# Nanobody design review: a helical face of a Pelomicrobium DUF3291 protein

The target was a DUF3291 domain-containing protein from Pelomicrobium. Its site was a helical surface with an exposed hydrophobic patch, flanked by an acidic residue at one end and basic residues at the other.

Target sequence: MAFVALTRIRLRSSDFLLPFMLHAGRALRFLQHAPGWLMTQTRKTQGLTFWFMSVWEDASAQQAHRGVGGPLIDLRKFRYWCDEIATAEWTQASTEPPSWEEAEERLRSSARLHRVEHPSAAQRAWIISTD

Starting nanobody (VHH) sequence: QVQLVESGGGLVQAGGSLRLSCAASGSTISTYGVGWYRQAPGKQRDFLAVIFASGSTFYADSVKGRFTISRDNAKNTAYLQMNSLKVEDTAVYYCAAQYEETLEDLYWGQGTQVTVSS

Predicted structure:
């Protein structure tokens, strides 16, 4: 059994690419040393959109990382930088990473939208984009 | 506190090449991520490239293959090599830096003008 955590974000402006890339890079470096972390895959898609998919031994391992070592992500910065933030989480039998096709389907079917300061029209309408 | 000064801008013919420099002072740049942006008159500022402290890089699609970001930590300087320049590359070019360990404020240079003539 493994626990998958998926995040899709979209930046509202290219002005934030440098601080975003640096913040994400630092977070990924800390993540690879977290107990129970198995792997992370990332993807960039159109419209300044970034995907992060991490696989964990179980949900408790992923939750302990958020609660103990300080935040991977400064949520105030992400809420300001982004006009879309959606997450999905699930358990699977395999420890191998899901395909991006499965990740997109999981996001469409069960995403949680997160508050941002300047939401896109789609996010204001509660529409999940997977583009 | 780090201060950044761009140089190497100027007038160049289309198809030509130019190397921009971003000299840092006040702190060593070796632990900073460094990026390049540009802004043409009447347009939004565009991200071009970033080089991480690790040496890894990332490029905007519009310049991938033509522009190369690099750093020389011994000289406390980052560079943007621009090849196959086009008239649409005409802009003020800015470097920016952020300390990777704390992710505090983003520091900006004052910019250098690049003008590409046909």
């Amino acid at each position: 059994m493994a626990f998958v955590a998926l995040t899709r974000i979209r930046l509202r402006s290219s002005d934030f690419l440098l601080p975003f890339m640096l913040h994400a890079g630092r977070a990924l470096r800390f993540l690879q040393h977290a107990p129970g972390w198995l792997m992370t895959q990332t993807r960039k898609t159109q419209g300044l959109t970034f995907w992060f998919m991490s696989v964990w031994e179980d949900a408790s391992a992923q939750q302990a990382h958020r609660g103990v070592g300080g935040p991977l992500i400064d949520l105030r910065k992400f809420r300001y930088w982004c006009d879309e933030i959606a997450t999905a989480e699930w358990t699977q039998a395999s420890t191998e990473p899901p395909s991006w096709e499965e990740a997109e389907e999981r996001l469409r079917s069960s995403a949680r939208l997160h508050r941002v300061e300047h939401p896109s029209a789609a996010q204001r309408a509660w529409i999940i984009s997977t583009d | 506190q780090v201060q950044l000064v761009e140089s190497g801008g100027g007038l160049v013919q289309a198809g030509g090449s130019l190397r921009l420099s971003c000299a840092a002072s006040g702190s060593t740049i070796s632990t900073y991520g460094v990026g390049w942006y540009r802004q043409a008159p009447g347009k939004q500022r565009d991200f071009l490239a970033v080089i991480f402290a690790s040496g890894s890089t990332f490029y905007a699609d519009s310049v991938k293959g033509r522009f190369t970001i690099s750093r020389d930590n011994a000289k406390n300087t980052a560079y943007l090599q621009m090849n196959s320049l086009k008239v649409e590359d005409t802009a003020v070019y800015y470097c920016a830096a952020q300390y990777e360990e704390t992710l505090e404020d983003l520091y900006w240079g004052q910019g250098t003008q690049v003008t590409v003539s046909s």

All structures and effects on binding described here came from computation, and none was measured. Residues are numbered sequentially along each chain, without an antibody numbering scheme.

In the starting model, binder Phe47, Val50, Phe52, Phe58, Gln98 and Leu106 covered the patch around target Leu18, Pro19, Met21 and Leu22. Framework Tyr37 and Arg45 held target Asp15, while CDR3 reached target His23, Arg26 and Arg29. Each mutant was made from the current lead, the best design up to that point, and all replacements were in the binder.

## The rim of the hydrophobic patch

L106Q replaced a CDR3 leucine that lay against target Leu18 and Pro19. Due to this replacement, the predicted interaction was reinforced, and the mutant became the current lead. Gln106 only grazed the target, but binder Phe47, Gln98 and Trp108 picked up contacts with target Met21, Leu18 and Asp15, respectively. Some other Leu18 packing and a salt bridge to target Arg29 were lost. The benefit may have come from the surrounding residues settling differently.

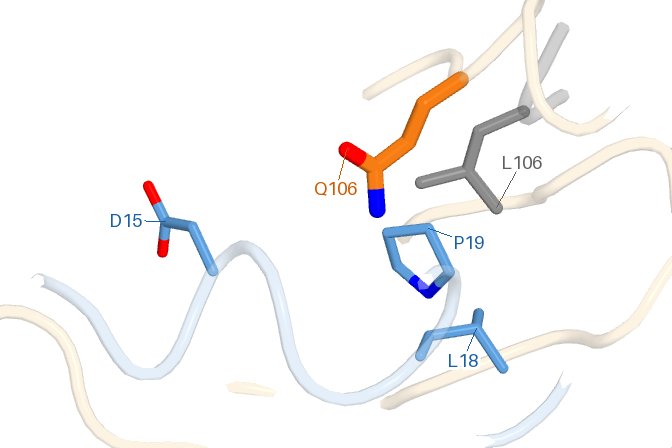
L106Q beside target Asp15, Leu18 and Pro19, with the old side chain in gray, the new one in orange and target residues in blue. Throughout, dashed lines are the polar contacts of just the one model drawn; the description keeps to bonds found in a majority of the models.

V34I+F58Y altered a CDR1 valine that brushed target Leu18 and a CDR2 ring resting on target Met21. The mutant's modelled engagement likely intensified, and both replacements were carried forward. Ile34 and Tyr58 made the same contacts as their predecessors, so the contacts did not explain the gain.

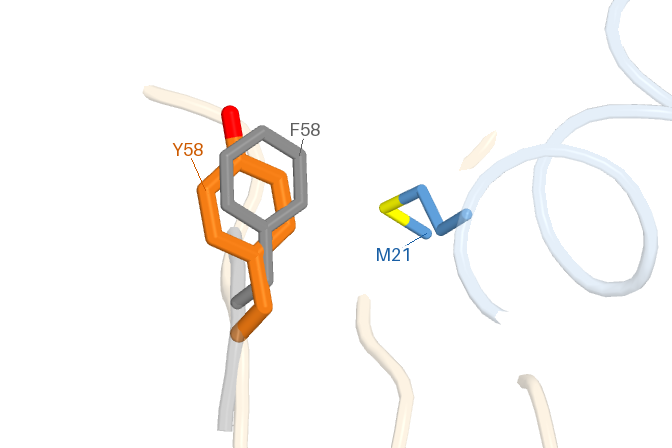
F58Y beside target Met21.

F52Y+Q98F changed binder Phe52, which covered target Met21 and Leu22, and Gln98, which met target Leu18, Pro19 and Leu22. Built from the current lead, it was predicted to be much the weaker binder and was dropped. It could not be placed reliably on the target. Both replacements added bulk over the patch, but their effects could not be separated here.

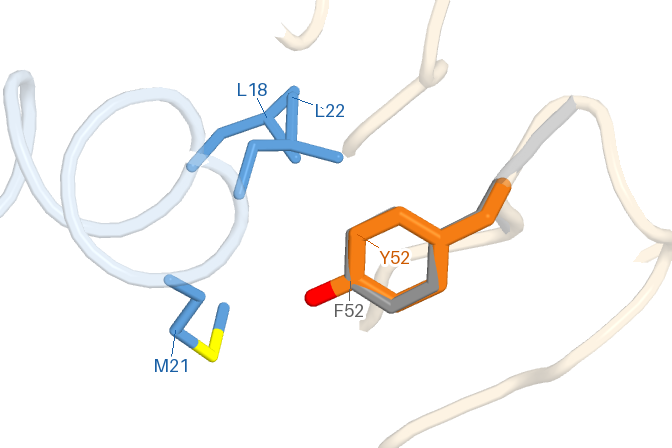
F52Y laid onto the earlier design's pose, with target Leu18, Met21 and Leu22.

## CDR3 and the basic flank

F52Y+L103D+E104G combined the same CDR2 replacement, over target Met21 and Leu22, with two in CDR3. Binder Leu103 had touched target Leu22, His23 and Lys77, and Glu104 had formed a salt bridge with that lysine. With these replacements the computed interaction was strengthened, and the mutant became the current lead.

Tyr52 added a hydrogen bond to the backbone of target Met21. Asp103 hydrogen-bonded to target His23 and paired with Arg26, while Gly104 made no lasting contact. Binder Tyr37 also gained hydrogen bonds to the backbone of target Asp15 and Leu18. A carboxylate plausibly suited the basic flank better than leucine, although no single replacement could be credited.

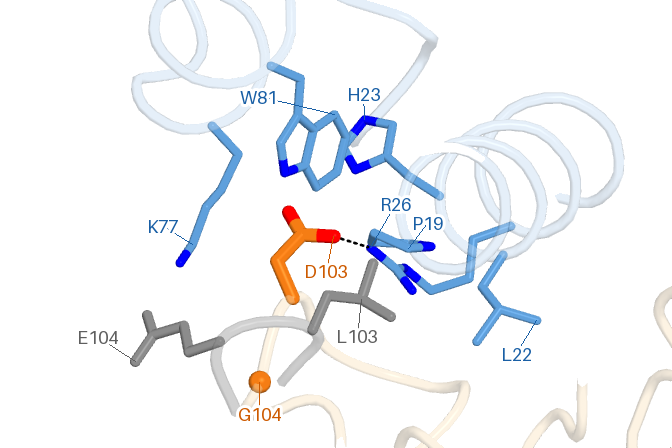
L103D+E104G with target Leu22, His23, Arg26 and Lys77.

Q98F alone replaced the glutamine that now lay against target Pro19 and Leu22. Predicted engagement faded sharply, and the lead was retained. No dependable bound arrangement emerged. With the rest of CDR3 as it stood, the loop may have been unable to accommodate a rigid ring in place of a flexible amide.

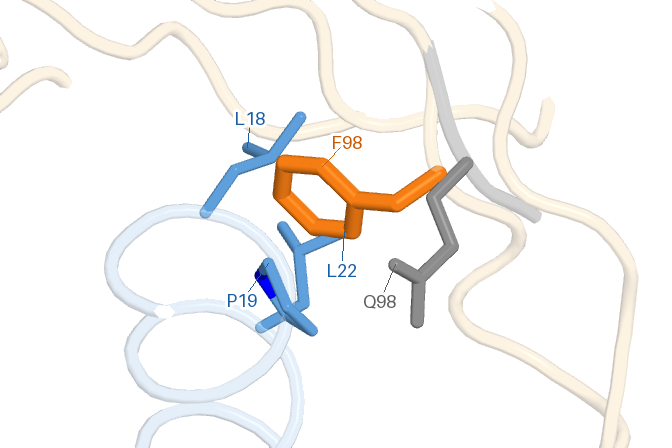
Q98F superimposed on the earlier design's pose, with target Leu18, Pro19 and Leu22.

Y32F+D103L+Q106L changed a CDR1 tyrosine with no stable contact, the aspartate that engaged target His23, Arg26 and Lys77, and the glutamine beside target Leu18. Compared with the current lead, this was a far weaker binder in the model, and it was set aside. Leu103 still touched target His23 and Lys77 but had no hydrogen bond or salt bridge. Leu106 covered target Leu18 and Pro19, and Phe32 stayed out of contact. Both leucines reversed replacements from earlier improved mutants, suggesting that polar residues served these positions better.

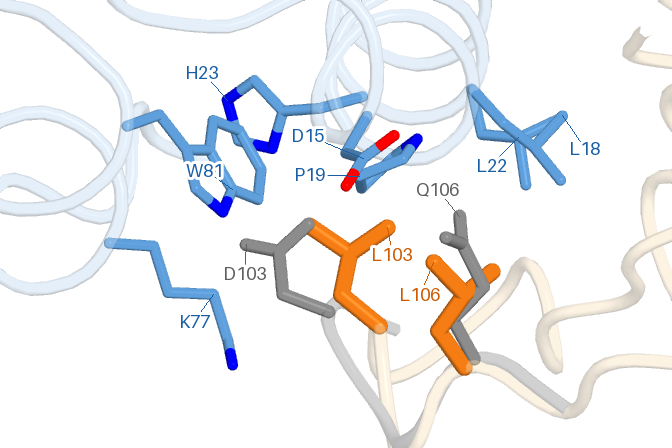
D103L+Q106L with target Leu18, Pro19, His23 and Lys77.

## The surface facing target Leu18 and Leu22

G33Y put a large ring on a CDR1 glycine that only skimmed target Leu18 and Leu22. Due to this replacement, the predicted interaction was severely undermined, and glycine was kept. The model gave no trustworthy complex. There was probably too little room for tyrosine, or the loop needed glycine's backbone freedom.

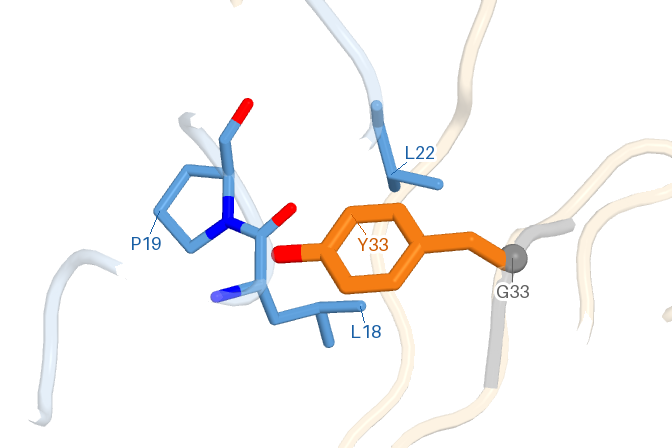
G33Y laid onto the earlier design's pose, with target Leu18, Pro19 and Leu22.

Y58F+A97S+E100M altered the tyrosine on target Met21, an alanine at the edge of target Leu18, and a glutamate that touched target Leu22, bonded through its backbone to Arg26 and paired with Arg29. Modelled engagement fell steeply, and the mutant was discarded. No reliable pose was found. Since Phe58 had been tolerated earlier, the lost charge or the new serine hydroxyl seemed the likelier cause.

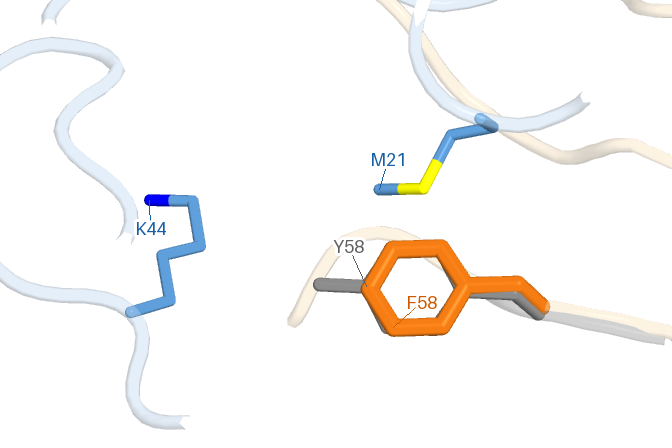
Y58F superimposed on the earlier design's pose, with target Met21 and Lys44.

Q98F+D103S replaced the glutamine over target Pro19 and Leu22 and the aspartate bonded to target His23 and Arg26. This mutant was expected to bind far more weakly than the current lead, which stayed in place. Its position on the target was unresolved. Q98F alone had done the same, so little could be learned about Ser103.

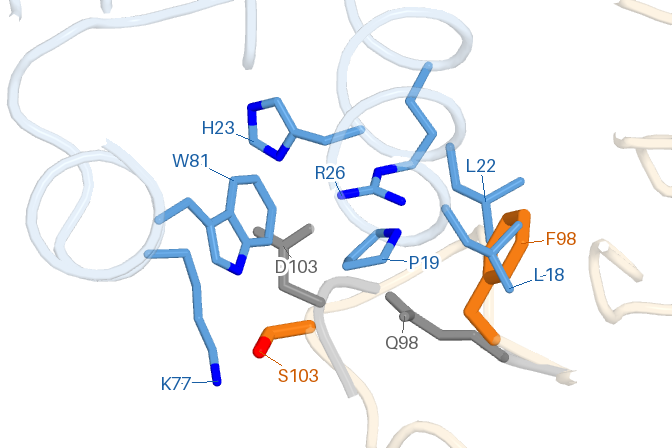
Q98F+D103S laid onto the earlier design's pose, with target Pro19, Leu22, His23 and Arg26.

G35L+Y99K+D103Q changed that same aspartate along with binder Gly35 and Tyr99, which lightly touched target Leu18 and Leu22, respectively. Together the replacements greatly weakened the computed interaction, and none was kept. Without a credible pose the cause remained uncertain, though crowding at position 35 and a more positive CDR3 near the basic flank were both plausible.

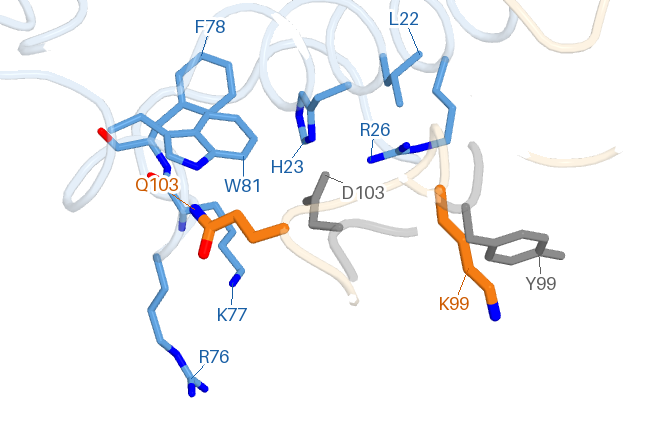
Y99K+D103Q overlaid on the earlier design's pose, with target Leu22, His23, Arg26 and Lys77.

Q98F+Y99N+D105R replaced the glutamine on target Pro19 and Leu22, the tyrosine that grazed Leu22, and an aspartate with no persistent contact. Engagement likely intensified, according to the prediction, and this mutant became the current lead.

Phe98 nestled against target Leu18, Pro19, Leu22 and Trp81, a nonpolar group well suited to an aromatic ring. Binder Glu100 left target Leu22 and hydrogen-bonded to His23, while binder Phe47 took over packing on target Met21 from Tyr52. Neither Asn99 nor Arg105 held steady contact, yet Q98F without them had fared badly. One or both probably let the loop present the ring, perhaps through removal of the bulky neighboring tyrosine.

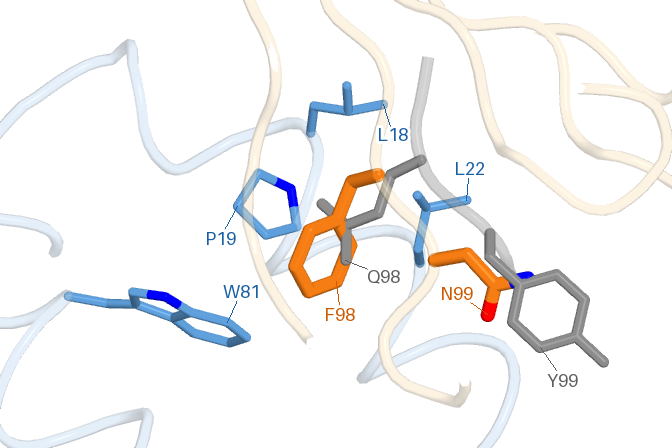
Q98F+Y99N with target Leu18, Pro19, Leu22 and Trp81.

I34T+V50N+A97P changed three residues around target Leu18, which Val50 packed against and the other two only brushed. The mutant was predicted to be a much weaker binder than the current lead and was not pursued. It had no well-defined placement. Polar groups may have spoiled the hydrophobic seat for that leucine, or proline may have distorted the base of CDR3.

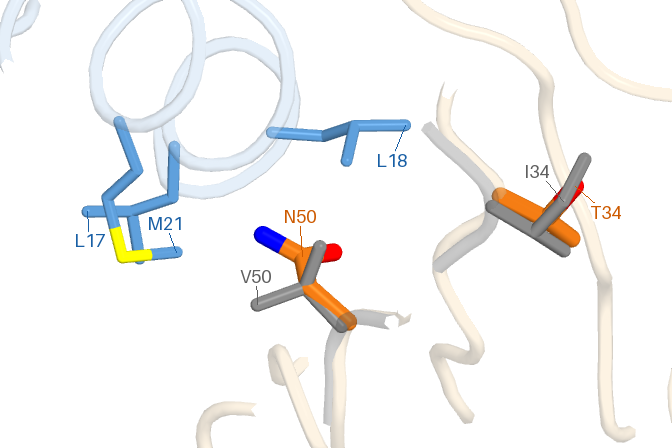
I34T+V50N laid onto the earlier design's pose, with target Leu17, Leu18 and Met21.

## CDR2 and the acidic stretch of CDR3

Y52W+E100T+E101D altered the tyrosine on target Leu22 and two glutamates paired with target Arg26, of which Glu100 also bonded to target His23 and Lys77. These replacements left the predicted interaction essentially undisturbed, and the lead did not change. Trp52 covered target Met21 and Leu22. Thr100 touched target Leu22 and His23 and bonded to Arg26 through its backbone, while Asp101 kept a salt bridge to that arginine. The added packing may have offset the lost Glu100 salt bridges.

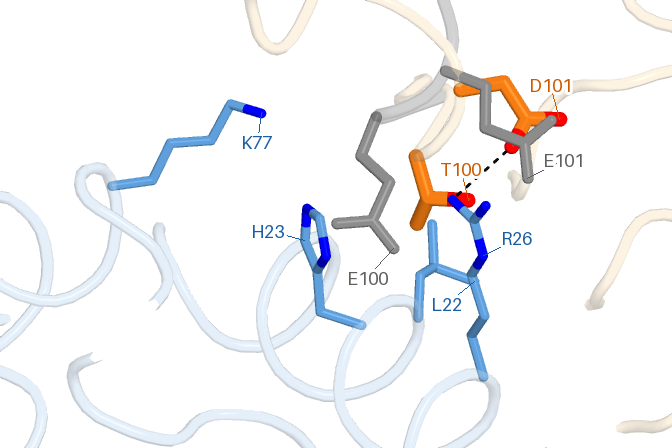
E100T+E101D with target Leu22, His23, Arg26 and Lys77.

G33W+Y58L+A97M enlarged two small residues in glancing contact with target Leu18 and replaced the ring on target Met21. Computed engagement faded drastically, and the mutant was dropped. No convincing complex was obtained. As G33Y alone had behaved similarly, bulk at position 33 was a reasonable suspect.

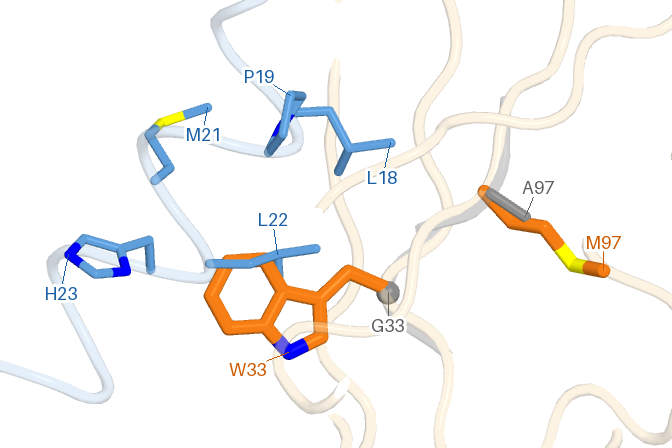
G33W+A97M overlaid on the earlier design's pose, with target Leu18, Pro19, Met21 and Leu22.

V50Y+Y52W enlarged the CDR2 residues resting on target Leu18 and Leu22, respectively. Against the current lead, it was by far the weaker binder in the model and was not adopted. The nanobody shifted, bringing Tyr50 onto target Pro19 and Leu22, and Trp52 onto Leu22 and Arg26. Binder Tyr37 lost its hydrogen bonds to the target backbone, and new bonds to target Lys77 and Trp81 did not compensate. Trp52 had been tolerated in another combination, so Tyr50 more probably forced the move.

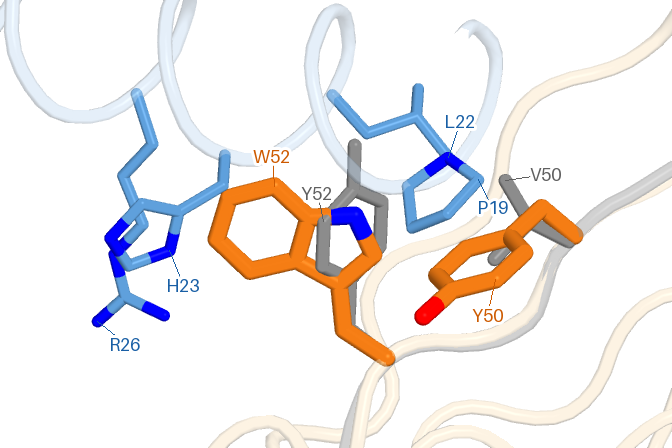
V50Y+Y52W with the old binder laid onto the new pose, beside target Pro19, Leu22, His23 and Arg26.

I34V+Y52F+R105E changed the isoleucine that skimmed target Leu18, the tyrosine on target Leu22, and an arginine without a steady partner. Due to these replacements, the modelled interaction was heavily undermined, and the lead stood. The new residues matched the old in their contacts, but binder Tyr37 lost packing on target Leu18, and target His23 exchanged binder Glu100 for Asp103. These modest changes did not readily explain so large a drop. The charge reversal may have disturbed an already acidic CDR3.

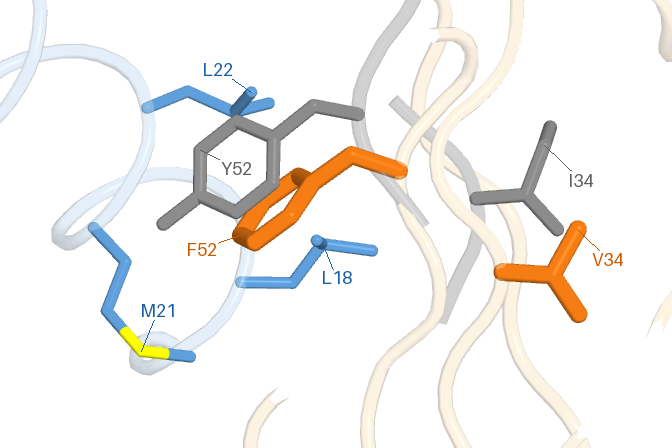
I34V+Y52F with target Leu18, Met21 and Leu22.

G33N+E100D+E101Q replaced the glycine near target Leu18 and Leu22, the glutamate engaging target His23, Arg26 and Lys77, and its neighbor paired with Arg26. Predicted engagement dropped far below that of the current lead, which was kept. The binding mode could not be established. A side chain at position 33, shorter reach at 100 and lost charge at 101 could each have contributed.

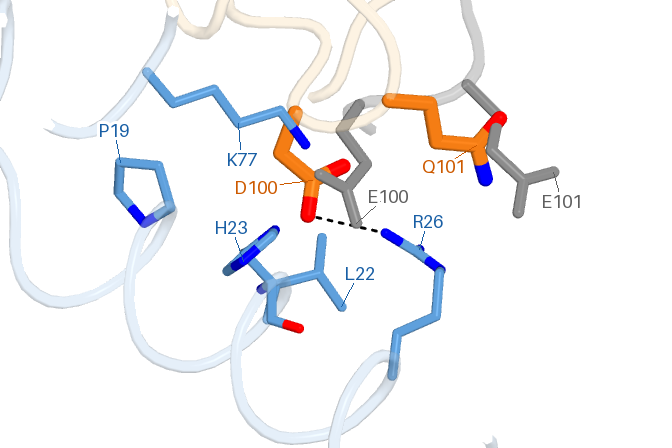
E100D+E101Q laid onto the earlier design's pose, with target His23, Arg26 and Lys77.

## The whole interface

The best design was the lead established by Q98F+Y99N+D105R. Relative to the start it carried V34I+F52Y+F58Y+Q98F+Y99N+L103D+E104G+D105R+L106Q, and it was predicted to bind far better, with a confidently modelled interface.

Final sequence: QVQLVESGGGLVQAGGSLRLSCAASGSTISTYGIGWYRQAPGKQRDFLAVIYASGSTYYADSVKGRFTISRDNAKNTAYLQMNSLKVEDTAVYYCAAFNEETDGRQYWGQGTQVTVSS

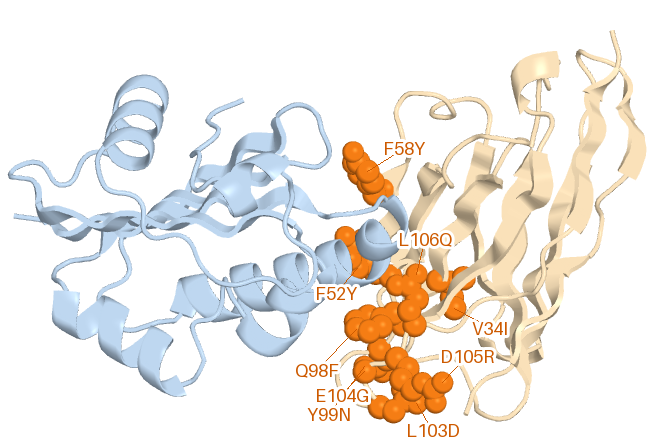
The final complex, with the target in pale blue, the binder in pale orange and side chains that differ from the start as orange spheres.

The predictions favored a fitted hydrophobic cover for target Leu18, Pro19, Met21 and Leu22, made of a compact Val50 and aromatic rings at binder positions 47, 52, 58 and 98. Phe98 also reached target Trp81, but was favored only alongside Asn99 and Arg105. At the acidic end, binder Tyr37, Arg45, Gln106 and Trp108 held target Asp15 through hydrogen bonds, a salt bridge and packing.

Toward target His23, Arg26 and Lys77, the predictions favored an acidic CDR3. Binder Glu100 and Glu101 carried those contacts in the final model, although threonine and aspartate did about as well there in company with Trp52. Asp103 was retained but was no longer a main contact.

The changes to avoid, mostly inferred from combined replacements, were larger residues at binder Gly33, Gly35 and Ala97, a polar or bulky residue at 50, and a return to leucine at 103 and 106.